# Interface Substitutions in a Nanobody Designed Against an SMc04008-like Domain-Containing Protein

The target is a bacterial SMc04008-like domain-containing protein.

Target sequence: MTDTRTELEAAVFRRLVQHLRDRPEVQNIDLMNLAGFCRNCLSNWYADAAAEKGEPIDKEAARELVYGMPYAEWKARHQTEATPEQQAAFAAKQAAAHKA

Starting nanobody, numbered sequentially along the chain: QVQLVETGGGLVQTGGSLRLSCKASGRTSSIIEMGWFRQAPGKERDFVAKINWDVDLTTYADSVKGRFTISRDNASNMVYLLMNNLKPEDTAVYYCAAARPTSPFNPFGGRLTYWGQGTQVTVSS

Folding the sequences together gives this model.
Amino acid sequence: MTDTRTELEAAVFRRLVQHLRDRPEVQNIDLMNLAGFCRNCLSNWYADAAAEKGEPIDKEAARELVYGMPYAEWKARHQTEATPEQQAAFAAKQAAAHKA
Amino acid sequence: QVQLVETGGGLVQTGGSLRLSCKASGRTSSIIEMGWFRQAPGKERDFVAKINWDVDLTTYADSVKGRFTISRDNASNMVYLLMNNLKPEDTAVYYCAAARPTSPFNPFGGRLTYWGQGTQVTVSS
């Protein structure tokens, strides 16, 4: 028997990952500045969950699950250098978080 | 628990170079940012450089920009600080630090919660 809620949550996660793969022009720093998470955050959360269940996976393998390719390849194809504006926005949000 | 160990400090002449290394060991999977700080005698600990590998961004203090380079080796959990054109005012104890998120959704880096014991860099005139 399958836990229906777990299956639905997994389906939503797979849909989210595919949606992000379909929008490679959106940079991780853009996602981070907008929403406080990015593709690498999803892979980190996956790896953390696996470790909590006693079945740790390699961090690069977790990235491949999210990106659908090796992360180094995704960076070569799609990642652009952060603009001064993107960097300033990220730094400001880091400063605000560190005050907490 | 995370342990940070710095190596590579020493005595060098003005204009010289050193490369500091920091090895992170233990439960390093949650670490998303590492950096270097320095403390000169009688002064507070000052930021030098940091690297965040969730957004692939490096940041430098103005006083070291163009002279120092921070880098990371994914395979060995090593972070390096290459220090070129050293000046007497760079003399300090250099500390490696690592940040983990302050919450599950704080991907902007967390509080720097892990510190090494430091390595002395002395730049003679």

Every structure and binding outcome described here comes from prediction, and none from measurement.

## Step 1. V55T and P107I

With V55T in CDR2 and P107I in CDR3 of the binder, the modelled interface deteriorates sharply. In the starting design, binder Val55 rests against target Ile29, Met32 and Phe90, while binder Pro107 lies against target Met32, Gly36 and Cys41. The variant cannot be placed reliably, so its contacts are unknown. Threonine may bring an unsatisfied hydroxyl into a nonpolar patch, and removing proline may loosen CDR3. The starting design remains the parent sequence.

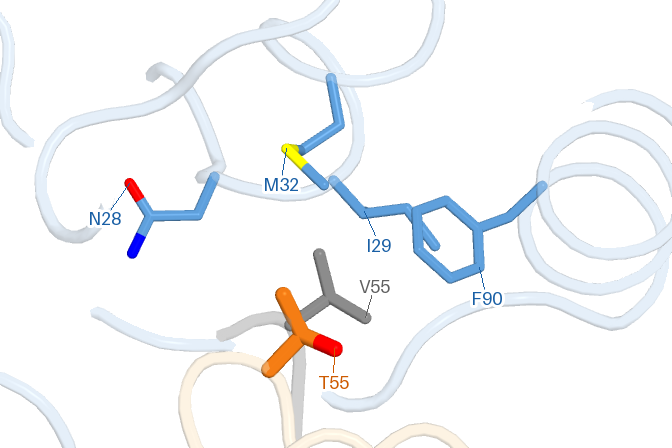
V55T beside target Asn28, Ile29, Met32 and Phe90, with the old side chain in gray, the new one in orange and target residues in blue. The close-ups each come from a single predicted structure, whose polar contacts are dashed; the text goes by what most predictions agree on, which may be fewer bonds.

## Step 2. S29T and L57F

Combining S29T in CDR1 with L57F in CDR2 produces a large predicted loss. In the parent, binder Ser29 forms a backbone hydrogen bond with target Lys59, and binder Leu57 sits against target Gln87 and Phe90. Both substitutions preserve the general chemistry while adding bulk, which one or both sites may be unable to accommodate. No dependable binding geometry emerges to test that reading, and neither is kept.

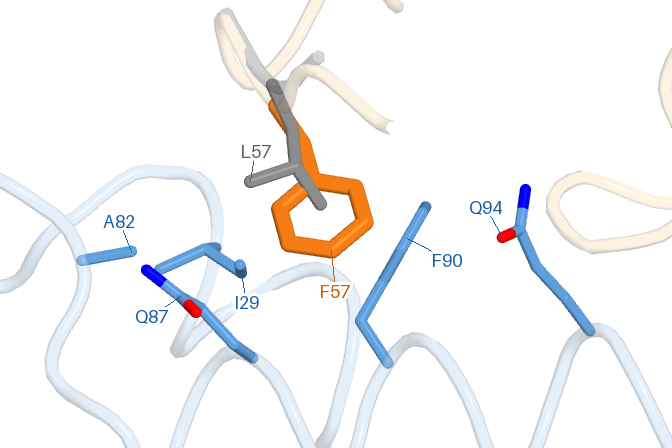
L57F with target Ile29, Ala82, Gln87, Phe90 and Gln94.

## Step 3. V55Y and P104I

After V55Y and P104I, predicted affinity is far lower, and the parent stands. Tyrosine is much larger than binder Val55 and may crowd the patch formed by target Ile29, Met32 and Phe90. In CDR3, binder Pro104 makes a backbone hydrogen bond with target Trp45, which could depend on the conformation its ring imposes. The variant's placement is too uncertain to distinguish these explanations.

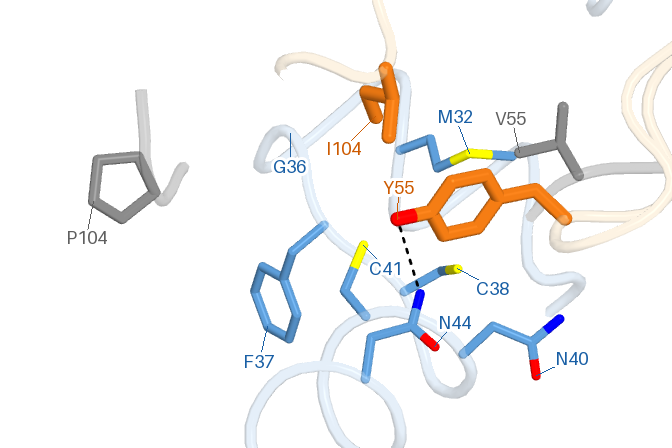
V55Y and P104I, with target residues including Met32, Cys38, Cys41 and Asn44.

## Step 4. E33P and D54N

The pair E33P and D54N leaves predicted affinity essentially unchanged and is not carried forward. Proline at binder position 33, in CDR1, gives up the hydrogen bond to target Gln94. In CDR2, binder Asn54 retains the aspartate's hydrogen bonds with target Asn40 and Asn44 and also fits against Cys38 and Asn40.

The nanobody shifts, so that its Pro104 meets target Met32 and Cys41 while its Phe108 leaves target Met32 and Phe90. The gains and losses may roughly cancel.

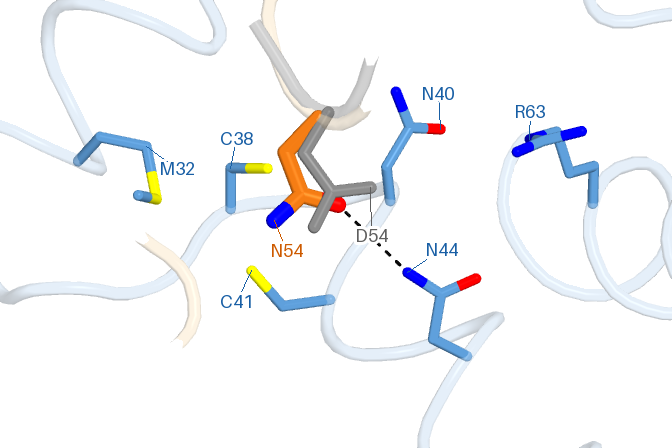
D54N among target Met32, Cys38, Asn40, Cys41, Asn44 and Arg63.

## Step 5. V55F and P104M

V55F and P104M together bring a large predicted loss and are discarded. No reliable complex is obtained. Phenylalanine lacks the hydroxyl of the tyrosine in step 3, so bulk against target Ile29, Met32 and Phe90 is a possible common cause. Both variants also remove binder Pro104, however, and a disturbed CDR3 near target Trp45 would explain them equally well.

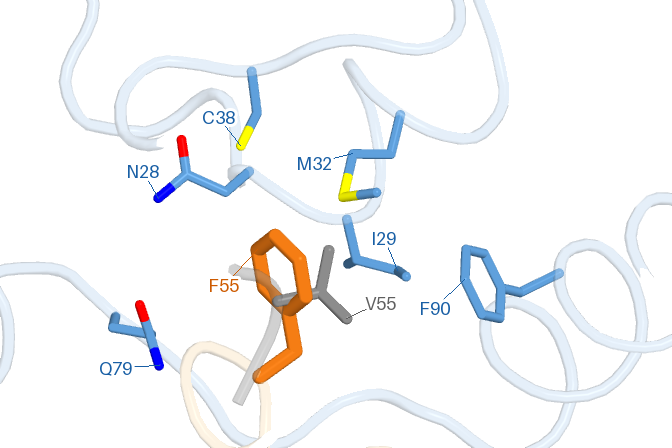
V55F near target Asn28, Ile29, Met32 and Phe90.

## Step 6. W53E and G109A

With W53E in CDR2 and G109A in CDR3, the modelled interface improves, and both substitutions enter the parent sequence. Binder Trp53 had a backbone hydrogen bond with target Arg63. Glutamate keeps it, adds another with target Asn40, and forms a salt bridge with Arg63. The backbone bond to target Lys59 passes from binder Ser29 to Ile31, and binder framework residue Asn74 reaches target Glu60.

Binder Gly109 only grazed target His98, and alanine makes no persistent contact. Charge complementarity at position 53 is therefore a plausible explanation, although the two substitutions are not separated.

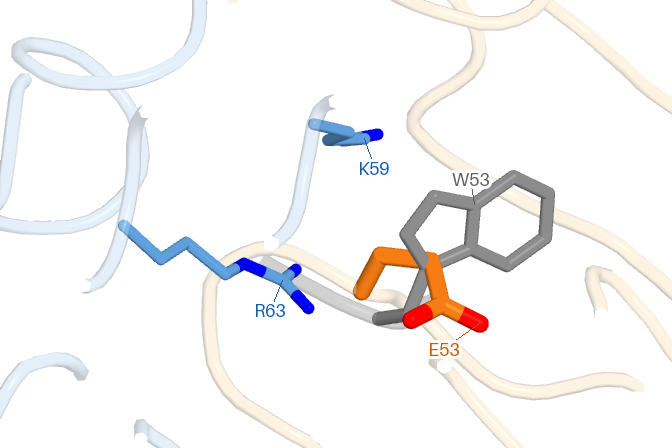
W53E beside target Lys59 and Arg63.

## Step 7. I31Q and L57N

Introducing I31Q and L57N lowers predicted affinity, so neither is retained. In CDR1, binder Gln31 lacks the backbone hydrogen bond that isoleucine made with target Lys59. Binder Asn57 still touches target Phe90 but no longer Gln87, and its polar amide probably suits the aromatic surface less well than leucine. Binder Asn74 also loses target Glu60. Either substitution could be responsible.

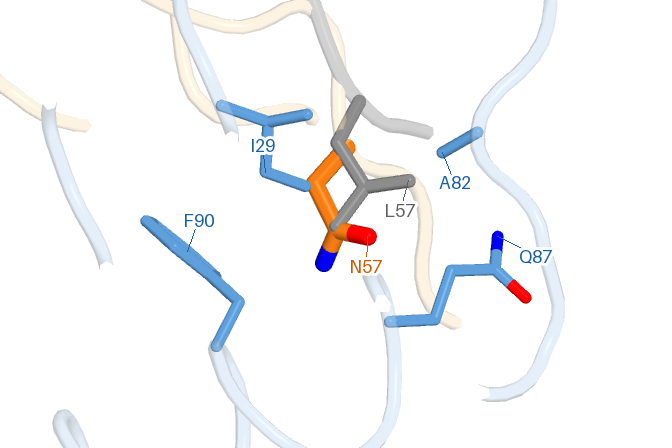
L57N with target Ile29, Ala82, Gln87 and Phe90.

## Step 8. F108D

The single CDR3 substitution F108D gives a predicted loss and is set aside. Binder Phe108 spans target Met32, Gly36, Phe90, Lys93 and Gln94, linking two segments far apart in sequence. Aspartate holds none of these contacts, despite the nearby lysine. The nanobody moves, and its Ser29 loses a hydrogen bond to target Asp48. A short, charged side chain is probably unable to fill this largely nonpolar site.

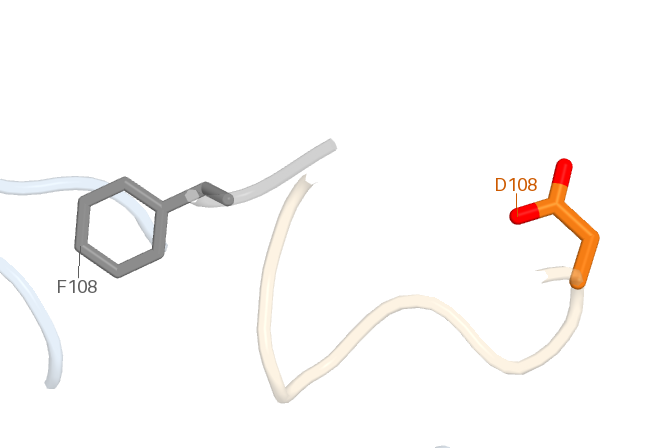
F108D, with the parent nanobody superposed on the variant's pose.

## Step 9. F108M

When the same position is changed by F108M, predicted affinity is higher, and the variant becomes the parent sequence. Binder Met108 keeps the packing against target Met32, Gly36, Phe90 and Lys93 and makes a backbone hydrogen bond with Gln94. Binder Ala109 now reaches target Ala97, and binder Val55 reaches target Asn28.

Some contacts lapse, including those of binder Pro104 with target Trp45 and binder Pro107 with target Met32. The net benefit suggests that a flexible hydrophobic chain fits this site better than a rigid ring.

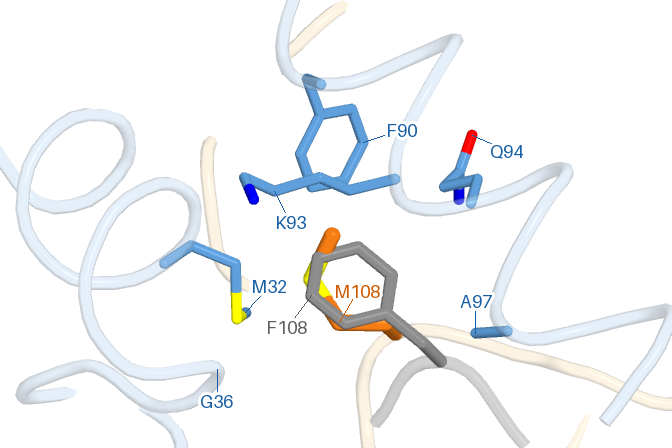
F108M among target Met32, Gly36, Phe90, Lys93, Gln94 and Ala97.

## Step 10. R100K and R111V

With R100K and R111V in CDR3, the modelled interface is about as good as before, and the parent is retained. Neither position engages the target consistently before or after substitution, which is in keeping with the neutral result. Elsewhere, binder Asn74 gains a hydrogen bond to target Lys75, while binder Asp54 loses contact with target Met32.

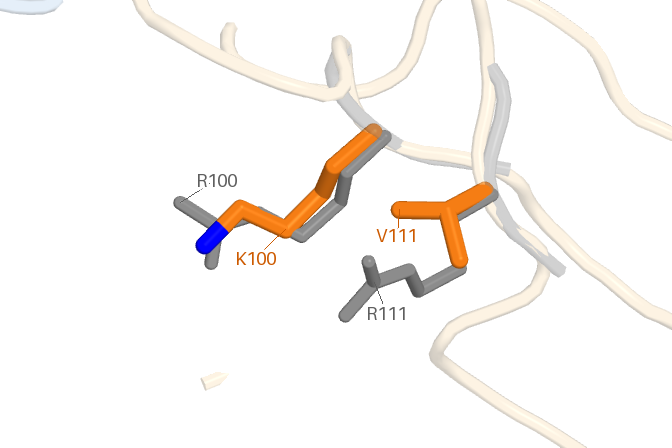
The R100K and R111V substitutions on the nanobody.

## Step 11. A109W

A109W alone causes a large predicted loss and is not adopted. Binder Ala109 lies against target Ala97 and His98, whereas tryptophan finds no lasting contact. The neighbouring binder residue, Met108, also loses its packing against target Gly36 and its backbone hydrogen bond with Gln94. The indole is probably too large to sit beside this helix and displaces the adjoining part of CDR3.

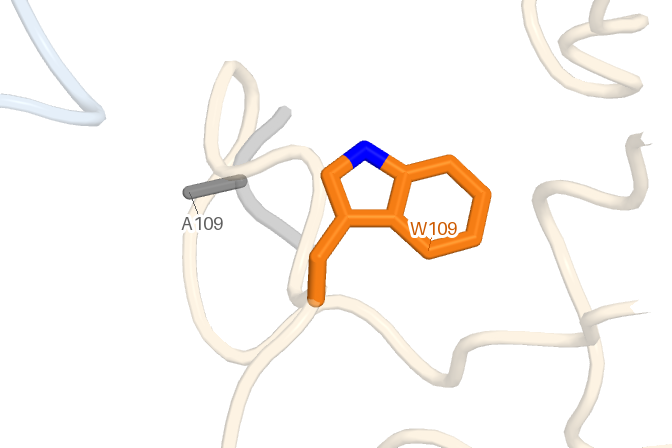
A109W, with the parent nanobody overlaid on the variant's pose.

## Step 12. E33Q and N106F

Following E33Q and N106F, the modelled interface deteriorates severely, leaving the parent in place. Binder Gln33 does not maintain the glutamate's hydrogen bond to target Gln94, perhaps because an amide is a weaker acceptor. In CDR3, binder Phe106 settles against target Ala97, which asparagine only brushed, and binder Arg100 gains a salt bridge with target Asp48.

CDR2 meanwhile loses contacts with target Met32, Arg63 and Phe90. The new CDR3 interactions appear not to compensate, though the loss cannot be assigned to one substitution.

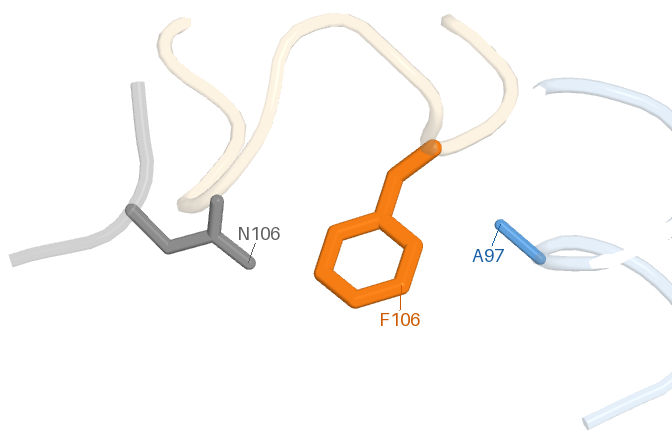
N106F beside target Ala97, with the parent superposed on the variant's pose.

## Step 13. E53R and D56K

The charge reversals E53R and D56K make predicted affinity much lower and are rejected. In the current parent, binder Glu53 forms a salt bridge with target Lys59, while binder Asp56 pairs with target Lys75 and hydrogen-bonds to Gln79. The variant has no well-defined binding mode. Repulsion from this basic surface, which includes target Arg63, is the likely cause, but the share of each reversal is unknown.

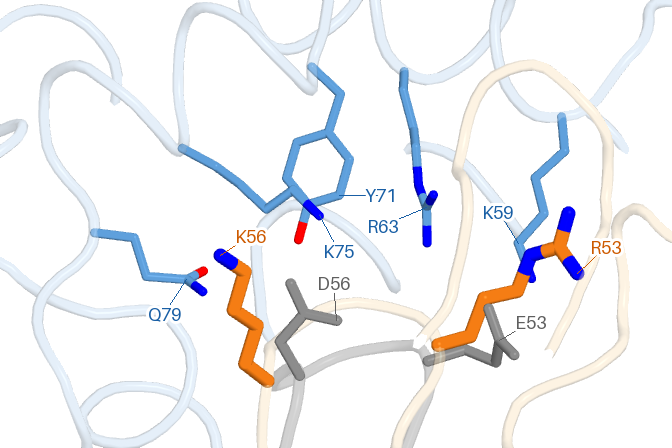
D56K and E53R, overlaid on the parent's pose, with target Lys59, Arg63, Tyr71, Lys75 and Gln79.

## Step 14. K50T and V55I

K50T and V55I, both in CDR2, lead to a large predicted loss and are dropped. Binder Ile55 touches the same target residues as valine: Asn28, Ile29, Met32 and Phe90. Binder Thr50 loses only a marginal contact with target Gln94. Yet binder Glu33, Asn52 and Glu53 lose interactions with target Gln94, Phe90 and Arg63, respectively.

The substituted residues' own contacts explain little. Lysine may help to position binder Glu33, or the added methyl group may push CDR2 outward.

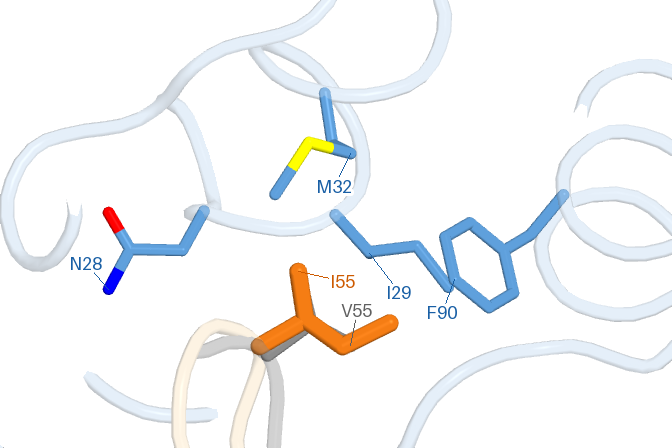
V55I with target Asn28, Ile29, Met32 and Phe90.

## Step 15. S29H and E53W

Pairing S29H with the reversion E53W leaves predicted affinity far lower, and the parent is kept. Binder His29 makes hydrogen bonds with target Asp48 and Lys59, which serine only skims in this parent. Binder Trp53, however, loses the salt bridge to target Lys59 and the backbone bond with Arg63, retaining only faint contacts. The result is consistent with a preference for an acid at position 53, although a cost from histidine is not excluded.

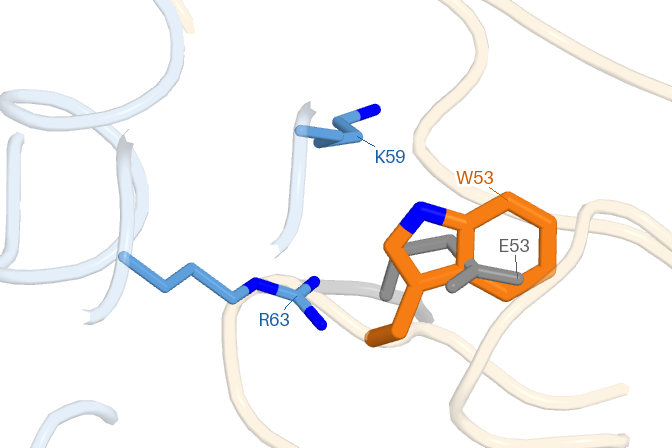
E53W next to target Lys59 and Arg63.

## Step 16. D54N and R111V

D54N and R111V together yield a predicted gain, and both pass into the parent sequence. Binder Asn54 preserves the hydrogen bonds with target Asn40 and Asn44 and exchanges contact with target Met32 for Cys38. Binder Asn74 gains a hydrogen bond to target Lys75, and binder Met108 adds packing against target Gln94. Binder position 111 still makes no regular contact.

A neutral amide may be easier to bury here than a carboxylate, a benefit that E33P could have masked in step 4. Each substitution has also appeared in a neutral pair, however, and neither is tested alone.

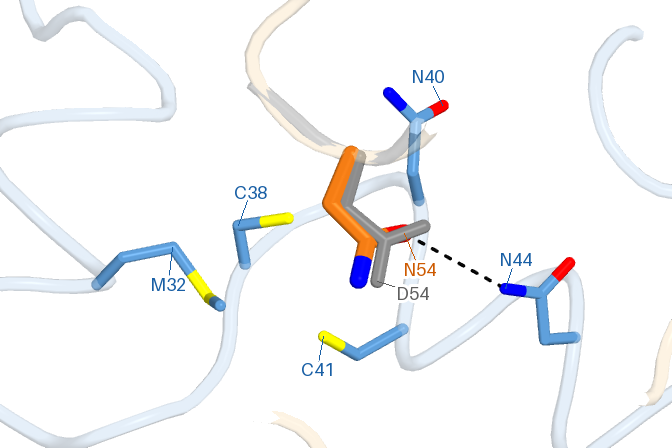
D54N with target Met32, Cys38, Asn40, Cys41 and Asn44.

## Step 17. N52R and M108F

With N52R in CDR2 and the reversion M108F, the modelled interface deteriorates greatly, and neither is kept. Binder Arg52 still lies against target Phe90. Binder Phe108 covers the same target residues as methionine but lacks the backbone hydrogen bond with Gln94. Hydrogen bonds from binder Ile31, Glu33 and Glu53 to target Lys59, Gln94 and Arg63 also disappear. Step 9 suggests that the reversion carries some cost, and the long arginine may further unsettle the neighbouring loops.

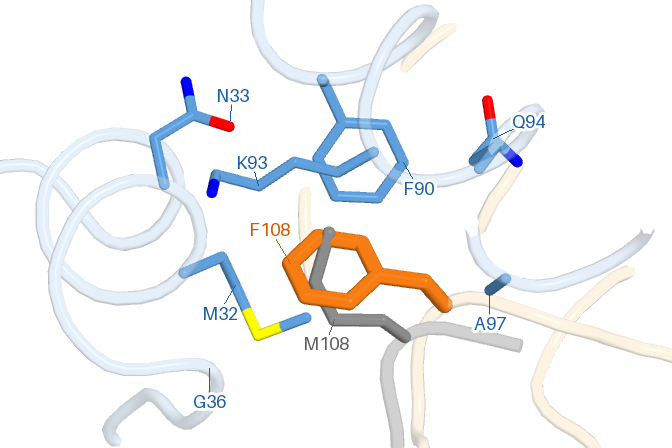
M108F among target residues including Met32, Gly36, Phe90, Lys93 and Gln94.

## The resulting design and the target's preferences

The best design overall is that of step 16. It carries W53E, D54N, F108M, G109A and R111V, and its interface is confidently modelled and predicted to be much better than the starting one.

Final sequence: QVQLVETGGGLVQTGGSLRLSCKASGRTSSIIEMGWFRQAPGKERDFVAKINENVDLTTYADSVKGRFTISRDNASNMVYLLMNNLKPEDTAVYYCAAARPTSPFNPMAGVLTYWGQGTQVTVSS

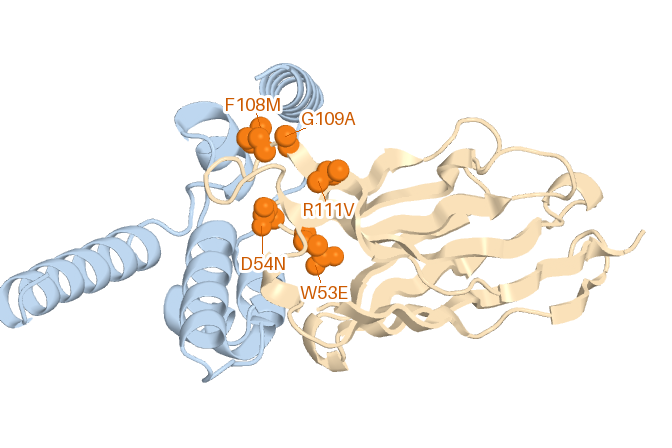
The whole final complex, with the target in pale blue, the nanobody in pale orange and side chains that differ from the start as orange spheres.

The predictions favor a binder that covers the nonpolar surface around target Ile29, Met32 and Phe90 with closely fitting hydrophobic side chains, here Val55, Leu57 and Met108. Single substitutions give the clearest evidence: binder position 108 prefers methionine to phenylalanine and phenylalanine to aspartate, while position 109 prefers a small alanine to tryptophan beside target Ala97 and His98.

Around this core, the models favor acids at binder positions 53 and 56, facing target Lys59, Arg63 and Lys75. They also favor hydrogen-bonding partners at binder position 54 for target Asn40 and Asn44, and at position 33 for target Gln94. Binder positions 100 and 111 appear tolerant of the changes tried.

The predictions argue against a carboxylate at binder position 108 and bulk at 109. On the weaker evidence of paired substitutions, they also disfavor positive charge at 53 and 56, and the tested replacements of Lys50, Asn52, Val55, Leu57 and the CDR3 residues Pro104 and Pro107.